Nanobody Substitutions on a Face of Archaeal Ribosomal Protein L14e

The target is the archaeal 50S ribosomal protein L14e, a component of the large ribosomal subunit: MFKPGLICRKTAGQEKGRVCIVLDVKDNLATIDGYVRKRKCNIGHLEPLASVELPNGASHEDILVLLEASGFKNGGIDKKKKAMKERWKKKSKAR

The binder is a nanobody (VHH), and the starting design reads: QVQLQESGGGLVQAGGSLRLSCAASGNTVSRYNMGWYRQAPGKEREFVAAILRSGGLSYADSVKGRFTISRDNAKNTVYLQMNSLKPEDTAVYYCASLRYDYWGQGTQVTVSS

Here is the predicted structure of the unmutated complex.
């Protein structure tokens, strides 16, 4: 079900393939932000990937941080498990 | 650069409480989006809670209502208050910066039934 905090990949348009978070849903339109411009998007053009709790009034920066914390970075789709595993390995080897 | 050191872990009975501390040095903790992660033996590391630079808070569903993340800028420390602990909360808990990938070494929390 589409609801605030749902992490999605866009499946259509100029930003196809980019990851975003749903901020709000009304009828068949979701307000999205993230590695996409903030705007309304038809839910039929969104593929659900994961969920994260959104704080009230989350800024664009907050949304990007939460996407990274959930394993999604650089605009693309990273599996949460793989991305966190790679970050863990890099930090445990101290630079 | 910032160094992070967790403390406050230990053995506690189910239903009990613990407060974890994450002392930061080398830089001011308020410059970072801070979070707690945990890893149980044989399992993948999982997100627990975050406190954003904006002050915004985010919790994993499994801990929401039981855990509280907070920050004391005067002490340069991030806390995780853990209440109503369950055996499933048993893990090594790590403090981390979310954007810059600075990590502490972890503190063990063991919840006995």
């Amino acid at each position: 079900m589409f609801k605030p905090g749902l992490i999605c990949r866009k499946t259509a348009g100029q930003e196809k393939g980019r990851v975003c978070i749903v901020l709000d849903v009304k009828d068949n339109l979701a307000t999205i932000d993230g590695y996409v411009r903030k705007r309304k998007c038809n839910i039929g053009h969104l593929e659900p990937l994961a969920s994260v709790e959104l704080p009230n009034g989350a800024s664009h920066e907050d949304i990007l941080v939460l996407l990274e914390a959930s394993g999604f970075k650089n605009g693309g789709i990273d599996k949460k498990k793989k991305a966190m595993k790679e970050r863990w390995k890099k930090k445990s080897k101290a630079r | 650069q910032v160094q992070l050191q967790e403390s406050g872990g230990g053995l506690v009975q189910a239903g009990g409480s613990l407060r974890l501390s994450c002392a930061a040095s080398g830089n001011t903790v308020s410059r970072y989006n801070m979070g707690w992660y945990r890893q149980a033996p044989g399992k993948e590391r999982e997100f627990v809670a975050a406190i954003l630079r904006s002050g915004g808070l985010s919790y994993a569903d499994s801990v929401k209502g039981r855990f509280t993340i907070s920050r004391d800028n005067a002490k340069n420390t991030v806390y995780l208050q853990m209440n109503s602990l369950k055996p499933e909360d048993t893990a090594v808990y790590y403090c981390a910066s979310l954007r810059y990938d600075y990590w502490g070494q972890g503190t063990q929390v063991t919840v006995s039934s």

Both chains are numbered sequentially from their first residue. Every structure and every outcome below comes from computational prediction, not from a laboratory measurement, so whether any of these designs truly binds remains unknown.

The site on the target has two main parts. One is a loop around V52, E53, P55, N56, G57 and A58. The other is a helix that presents E61, D62, V65, L66, E68 and A69. The surface therefore mixes acidic residues with small greasy patches.

In the starting model, binder L98 in CDR3 packs against target V65 and A69, N33 in CDR1 rests on V65, and L52 in CDR2 covers D62 and L66. Charge and hydrogen bonds surround this core. Binder R53 forms a salt bridge with E61, S54 H-bonds to D62, and the side chain of S58 H-bonds to the backbone of E53. The backbone of Y59 H-bonds to E53, framework K64 pairs with E53 through a salt bridge, and framework Y37 H-bonds to the backbone of A69.

Each mutant is compared with the template, meaning the best design so far. A mutant predicted to be better becomes the next template; otherwise the template stays as it is.

Mutant 1. Introduce G to K at position 56 together with L to T at position 57, and what you get is a predicted improvement in binding. Both residues sit in CDR2 and at first only graze target P55. K56 now packs along P55, G57 and A58, and its side chain H-bonds to the backbone of N56. T57 still makes only slight contact, with E53 and P55. The pose shifts, and S54 loses its H-bond to D62. A long, polar-tipped lysine plausibly suits this loop, though the pair is not separated. Both substitutions enter the template.

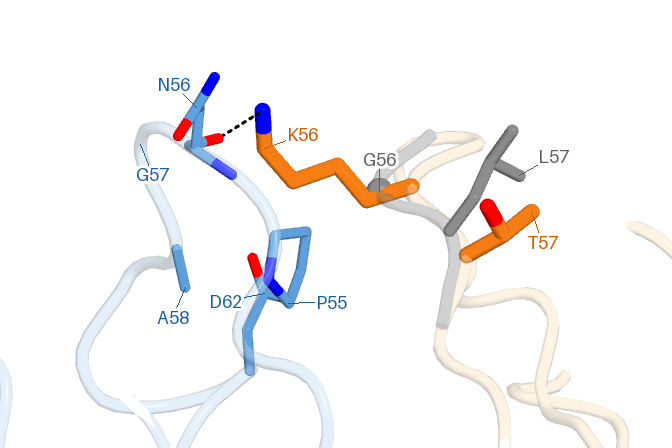
Close-up of G to K at position 56 and L to T at position 57, with the old side chains gray, the new ones orange and target residues P55, N56, G57, A58 and D62 blue. Throughout, dashed lines are the polar contacts of just the one model drawn; some don't hold up in repeat predictions, and the text doesn't count them.

Mutant 2. If L to Y at position 52 and S to N at position 58 are made, binding to the target is predicted to be far poorer. In the template, L52 packs on target D62 and V65, while S58 packs on E53 and H-bonds to its backbone. The model of the mutant settles on no reliable pose, so its new contacts cannot be read. Both replacements are larger than the originals, which may crowd CDR2, but the two effects cannot be told apart. The template stays.

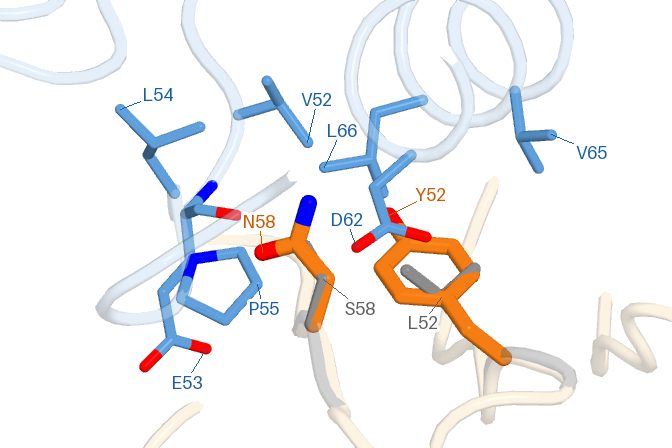
Close-up of L to Y at position 52 and S to N at position 58, laid onto the earlier design's pose, with target residues V52, E53, L54, P55, D62, V65 and L66.

Mutant 3. In the N to Y at position 33 plus K to R at position 56 variant, recognition of the target is predicted to be much poorer than in the template. Y33 gains contacts, packing on target E61, D62 and V65 and H-bonding to D62. R56 keeps its packing on P55 but gives up G57, A58 and the H-bond to the backbone of N56. The pose moves, R99 picks up a salt bridge with E61, and L52 comes off V65. Positive charge alone does not seem to replace what K56 does, though Y33 may share the blame. The template stays.

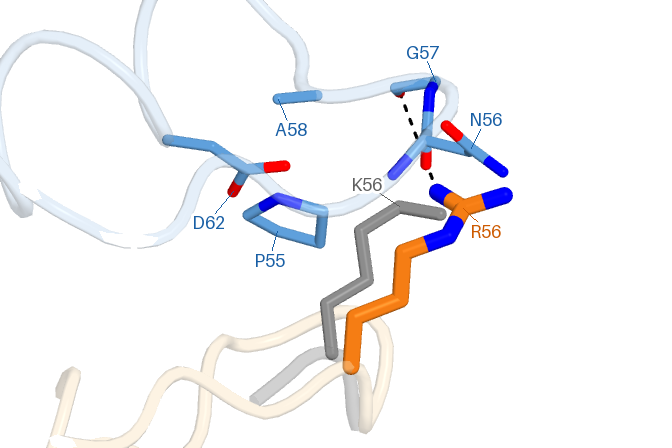
Close-up of K to R at position 56, with target residues P55, N56, G57, A58 and D62.

Mutant 4. In the event of Y to R at position 59, predicted affinity for the target increases. This CDR2 residue already H-bonds to target E53 through its backbone, and it continues to do so. The new arginine side chain adds a salt bridge with E53, a natural match of opposite charges. The pose shifts: F47 now packs on V52, S58 reaches L66, and D61 H-bonds to S51, while K64 loses its own salt bridge with E53. This substitution stands alone, so the predicted gain belongs to it. R59 enters the template.

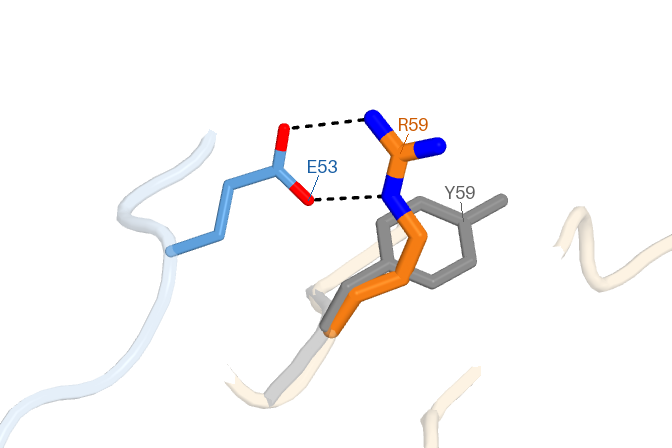
Close-up of Y to R at position 59, with the old binder laid onto the new pose and target residue E53 drawn.

Mutant 5. Introduce S to V at position 58 and D to S at position 101, and what you get is a large predicted decline in binding. S58 H-bonds to the backbone of target E53 and packs on L66. V58 packs on V52, P55 and L66, but its side chain cannot H-bond, which may be the cost. Position 101, in CDR3, has no steady target contact before or after. Elsewhere K56 turns to D62 and the backbone of G57, letting go of N56, and L52 leaves V65. The template stays.

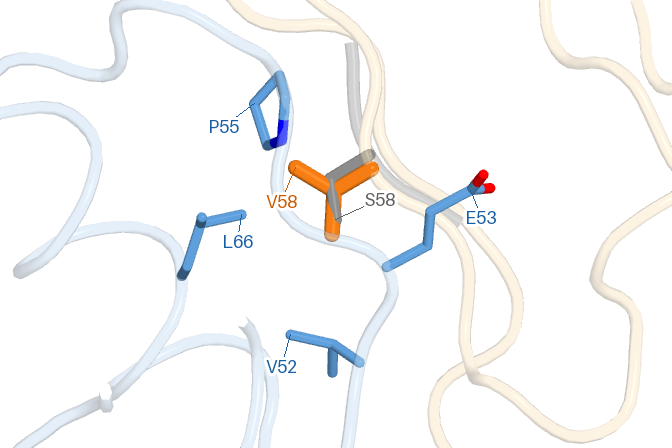
Close-up of S to V at position 58, with target residues V52, E53, P55 and L66.

Mutant 6. If S to N at position 54 is made, binding to the target is predicted to be comparable. S54 in CDR2 has only a light touch on target D62, whereas N54 H-bonds to it. D61 also gains a salt bridge with K3. Against this, K56 no longer packs on G57, and L98 loses V65. The gains and losses may simply offset each other. The template stays, with serine at 54.

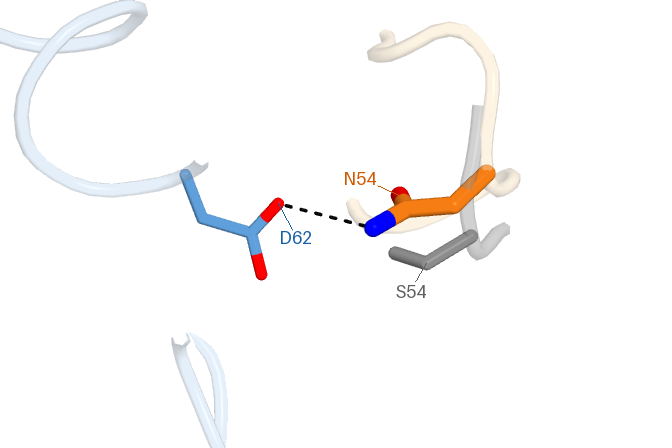
Close-up of S to N at position 54, with target residue D62.

Mutant 7. In the N to Y at position 33 plus K to G at position 56 variant, recognition of the target is predicted to be far poorer than in the template. Y33 again packs on target E61, D62 and V65 and H-bonds to D62. G56 has no side chain, so the packing on G57 and A58 and the H-bond to the backbone of N56 disappear, leaving a faint touch on P55. The pose shifts, and L98 comes off A69. Losing the lysine is a likely part of the cost, but the richer contacts of Y33 bring no visible rescue. The template stays.

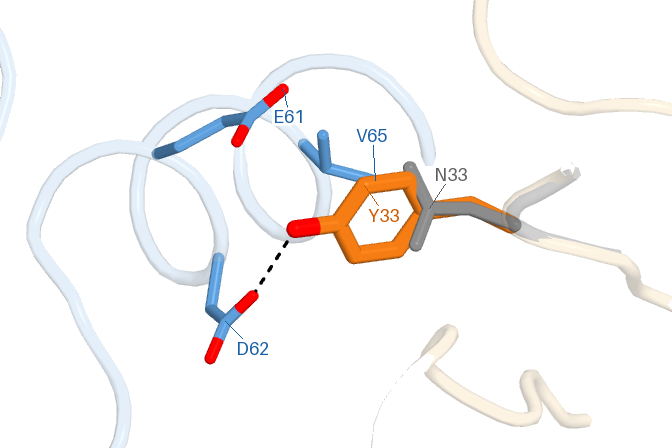
Close-up of N to Y at position 33, with the old binder laid onto the new pose and target residues E61, D62 and V65 drawn.

Mutant 8. In the event of L to F at position 52, predicted affinity for the target decreases. The listed contacts at this site do not change: F52 packs on target D62 and V65, just as L52 does. Nearby, F47 gains L66, D61 gains a salt bridge with K3, and K56 swaps its packing on G57 for an H-bond to that residue's backbone. The contacts do not account for the decline. One possibility is that a bulky aromatic ring fits this spot less well than leucine. The template stays.

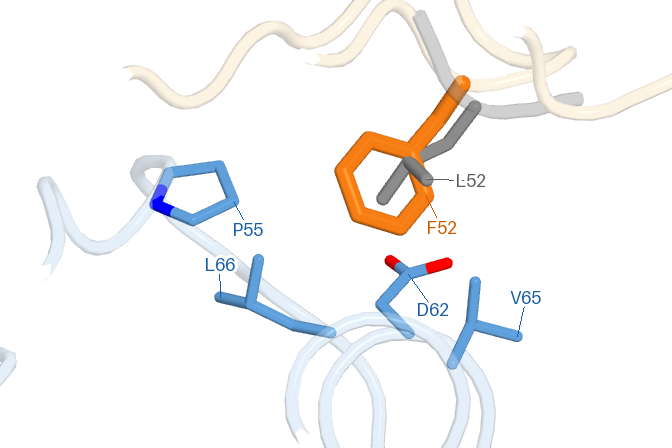
Close-up of L to F at position 52, with target residues P55, D62, V65 and L66.

Mutant 9. Introduce D to G at position 101, and what you get is no real shift in predicted binding. Neither D101 nor G101 holds a steady contact with the target, so it is reasonable that removing this side chain changes little. The result also casts light on Mutant 5, since position 101 looks like an unlikely source of that large decline. The template stays, with aspartate at 101.

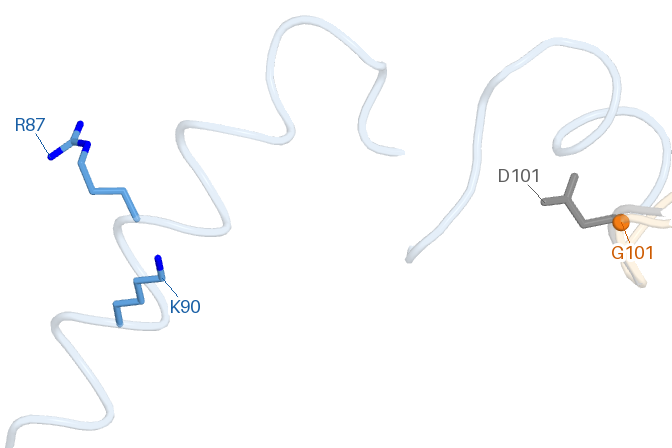
Close-up of D to G at position 101, with target residues R87 and K90.

Mutant 10. If K to F at position 56 and S to R at position 58 are made, binding to the target is predicted to be far poorer. The template has K56 packing on target P55, G57 and A58 and H-bonding to the backbone of N56, with S58 H-bonding to the backbone of E53. No dependable pose emerges for the mutant, so its contacts stay unknown. Phenylalanine cannot H-bond through its side chain, and arginine is much larger than serine; either could contribute. The template stays.

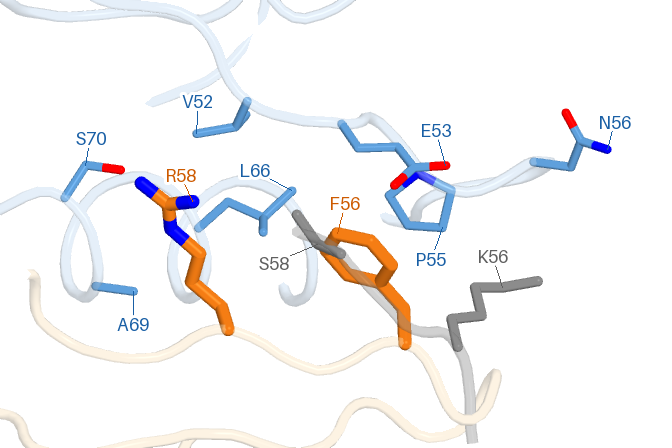
Close-up of K to F at position 56 and S to R at position 58, with target residues V52, E53, P55, N56, L66, A69 and S70.

Mutant 11. In the T to V at position 57 plus S to N at position 58 variant, recognition of the target is predicted to be far poorer than in the template. T57 only brushes target P55, so it has little contact to lose. S58 has more at stake, with its H-bond to the backbone of E53 and its packing on L66. The mutant again lacks a trustworthy pose. Asparagine is polar like serine but larger, so size may matter here, although V57 cannot be excluded. The template stays.

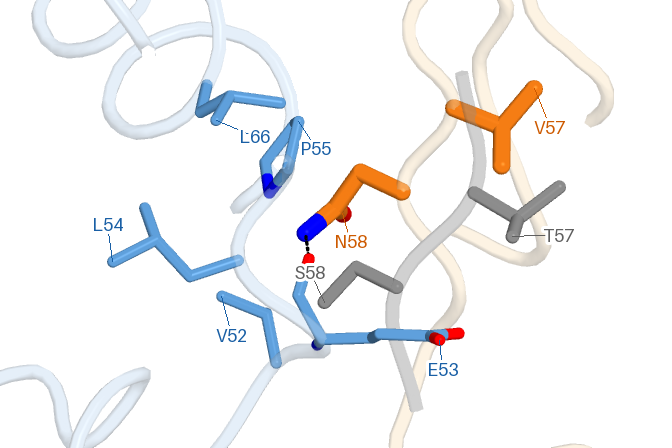
Close-up of T to V at position 57 and S to N at position 58, with target residues V52, E53, L54, P55 and L66.

Mutant 12. In the event of N to H at position 33 and L to R at position 52, predicted affinity for the target drops sharply. N33 packs on target V65, and L52 packs on D62 and V65. The model gives no pose for the mutant that can be relied on. Placing a charged arginine where leucine meets a greasy valine is a plausible problem, even with acidic D62 close by, but H33 changes at the same time. The template stays.

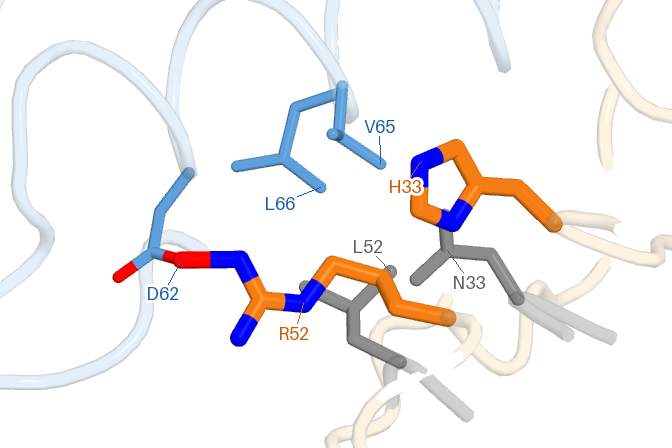
Close-up of N to H at position 33 and L to R at position 52, with target residues D62, V65 and L66.

Mutant 13. Introduce N to V at position 33 and L to F at position 98, and what you get is a large predicted decline in binding. The substituted positions keep their partners: V33 packs on target V65, and F98 packs on V65 and A69. The changes lie elsewhere, as L52 loses V65 and K56 loses its packing on G57, while D61 gains a salt bridge with K3. These contacts explain the size of the drop only in part. The larger F98 may disturb its neighbors. The template stays.

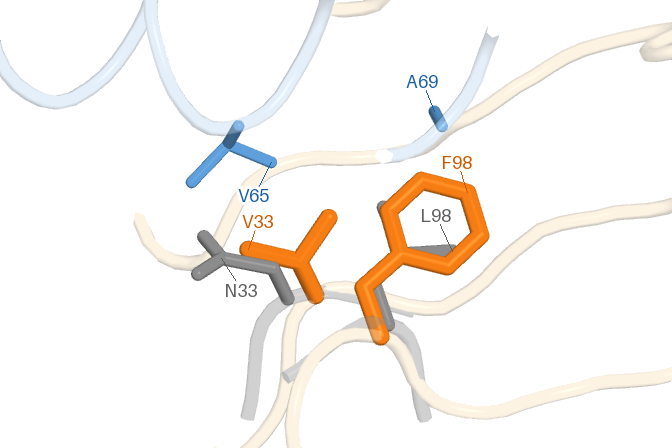
Close-up of N to V at position 33 and L to F at position 98, with target residues V65 and A69.

Mutant 14. If R to G at position 53 and R to N at position 59 are made, binding to the target is predicted to be poorer. R53 gives up its salt bridge with target E61, and G53 has no steady contact at all. N59 keeps the backbone H-bonds to E53 but replaces the salt bridge with an H-bond. K64 also stops packing on E53, while D61 gains a salt bridge with K3. Losing two positive charges opposite acidic residues fits the decline, but the shares are unknown. The template stays.

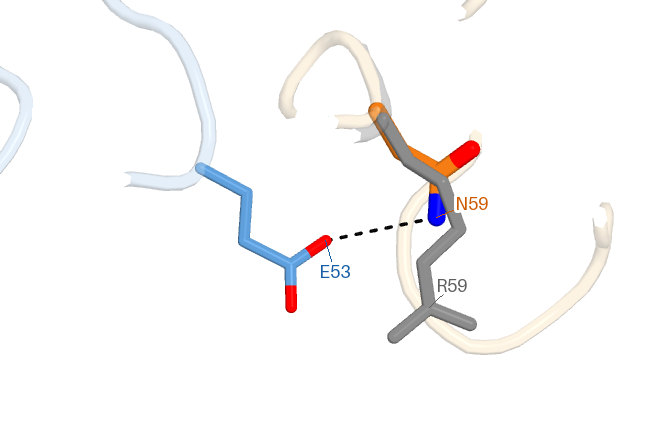
Close-up of R to N at position 59, with target residue E53.

Mutant 15. In the L to I at position 98 plus R to Q at position 99 variant, recognition of the target is predicted to be improved over the template. Both residues lie in CDR3. I98 keeps L98's packing on target V65 and A69 and adds E68. R99 hardly meets E68, whereas Q99 packs on it and H-bonds to it. A neutral polar side chain that makes firm contact may serve better than a charge that does not, though the two substitutions are not separated. Both enter the template.

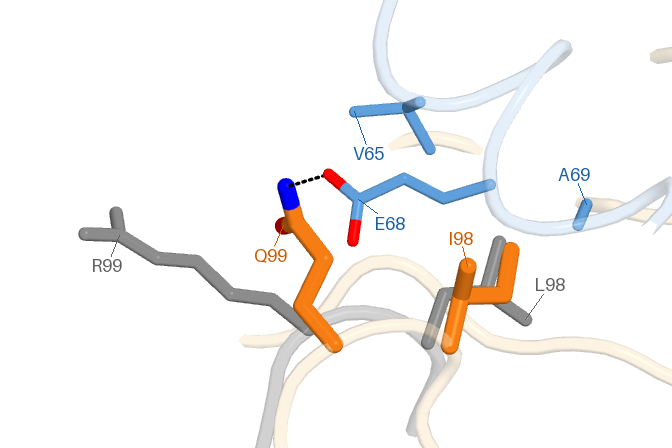
Close-up of L to I at position 98 and R to Q at position 99, with target residues V65, E68 and A69.

Mutant 16. In the event of S to E at position 58, predicted affinity for the target falls sharply. E58 packs on target P55 and L66 but loses the H-bond to the backbone of E53. The pose shifts, one of the backbone H-bonds from R59 to E53 goes, and Q99 stops packing on E68. K56 gains a salt bridge with D62 but leaves the backbone of N56. A negative side chain near acidic E53 is a likely source of repulsion. Here position 58 changes alone, so the decline is its own. The template stays.

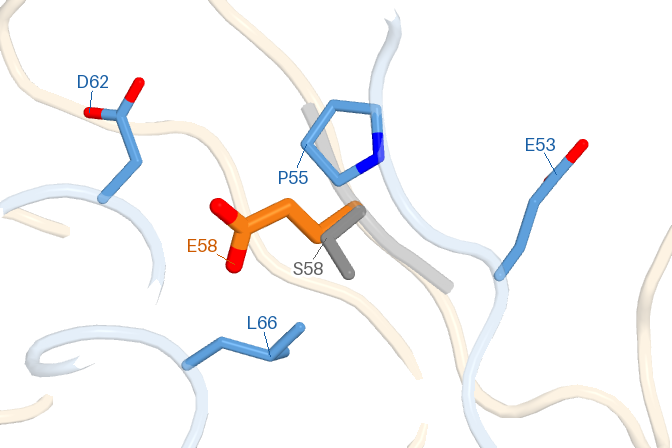
Close-up of S to E at position 58, with the old binder laid onto the new pose and target residues E53, P55, D62 and L66 drawn.

Mutant 17. Introduce L to S at position 52 and Q to A at position 99, and what you get is a large predicted decline in binding. S52 H-bonds to target D62 but no longer packs on V65, and A99 only skims E68, without the H-bond that Q99 makes. The pose shifts, I98 comes off V65, and R59 loses a backbone H-bond to E53. Small side chains probably leave both spots underfilled, but the pair does not show which matters more. The template stays.

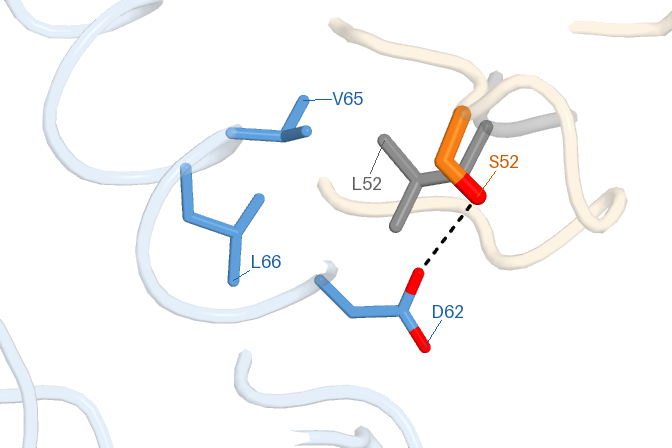
Close-up of L to S at position 52, with target residues D62, V65 and L66.

The best design overall is therefore Mutant 15, which carries K56, T57, R59, I98 and Q99 and is predicted to be far better than the start: QVQLQESGGGLVQAGGSLRLSCAASGNTVSRYNMGWYRQAPGKEREFVAAILRSGKTSRADSVKGRFTISRDNAKNTVYLQMNSLKPEDTAVYYCASIQYDYWGQGTQVTVSS

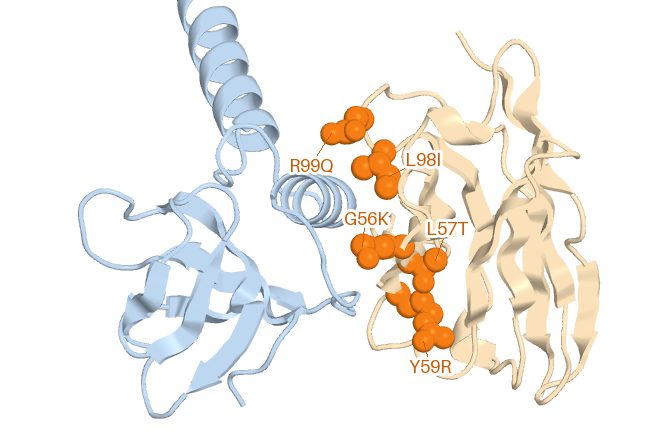
The whole final complex, with the target pale blue, the binder pale orange and the side chains that differ from the start shown as orange spheres.

What does this target want from a binder? The predictions favor a greasy center with polar and charged contacts around it. At 52, leucine is preferred: phenylalanine alone is worse, and tyrosine, arginine and serine all fail in pairs. At 98, isoleucine sits well over V65, E68 and A69, though its gain arrives together with Q99, which meets E68.

Around that center, the predictions favor arginine at 59 to pair with E53, and this is the clearest single gain. R53 opposite E61 looks worth keeping, though it is tested only alongside a change at 59. Lysine at 56 suits the P55 and N56 loop, and arginine, glycine and phenylalanine there all appear in failing pairs.

Position 58 calls for a small side chain that can H-bond, namely serine. Glutamate fails there on its own, and valine, asparagine and arginine fail in company. N33 is best left alone, since tyrosine, histidine and valine all occur in poor mutants, but none is tested by itself. Positions 54 and 101 tolerate the single changes tried.

The predictions advise against bulk or negative charge at 58 and against replacing leucine at 52. They also warn against judging a mutant by its new contacts alone, because Y33 gains several and still belongs to designs predicted to be far worse.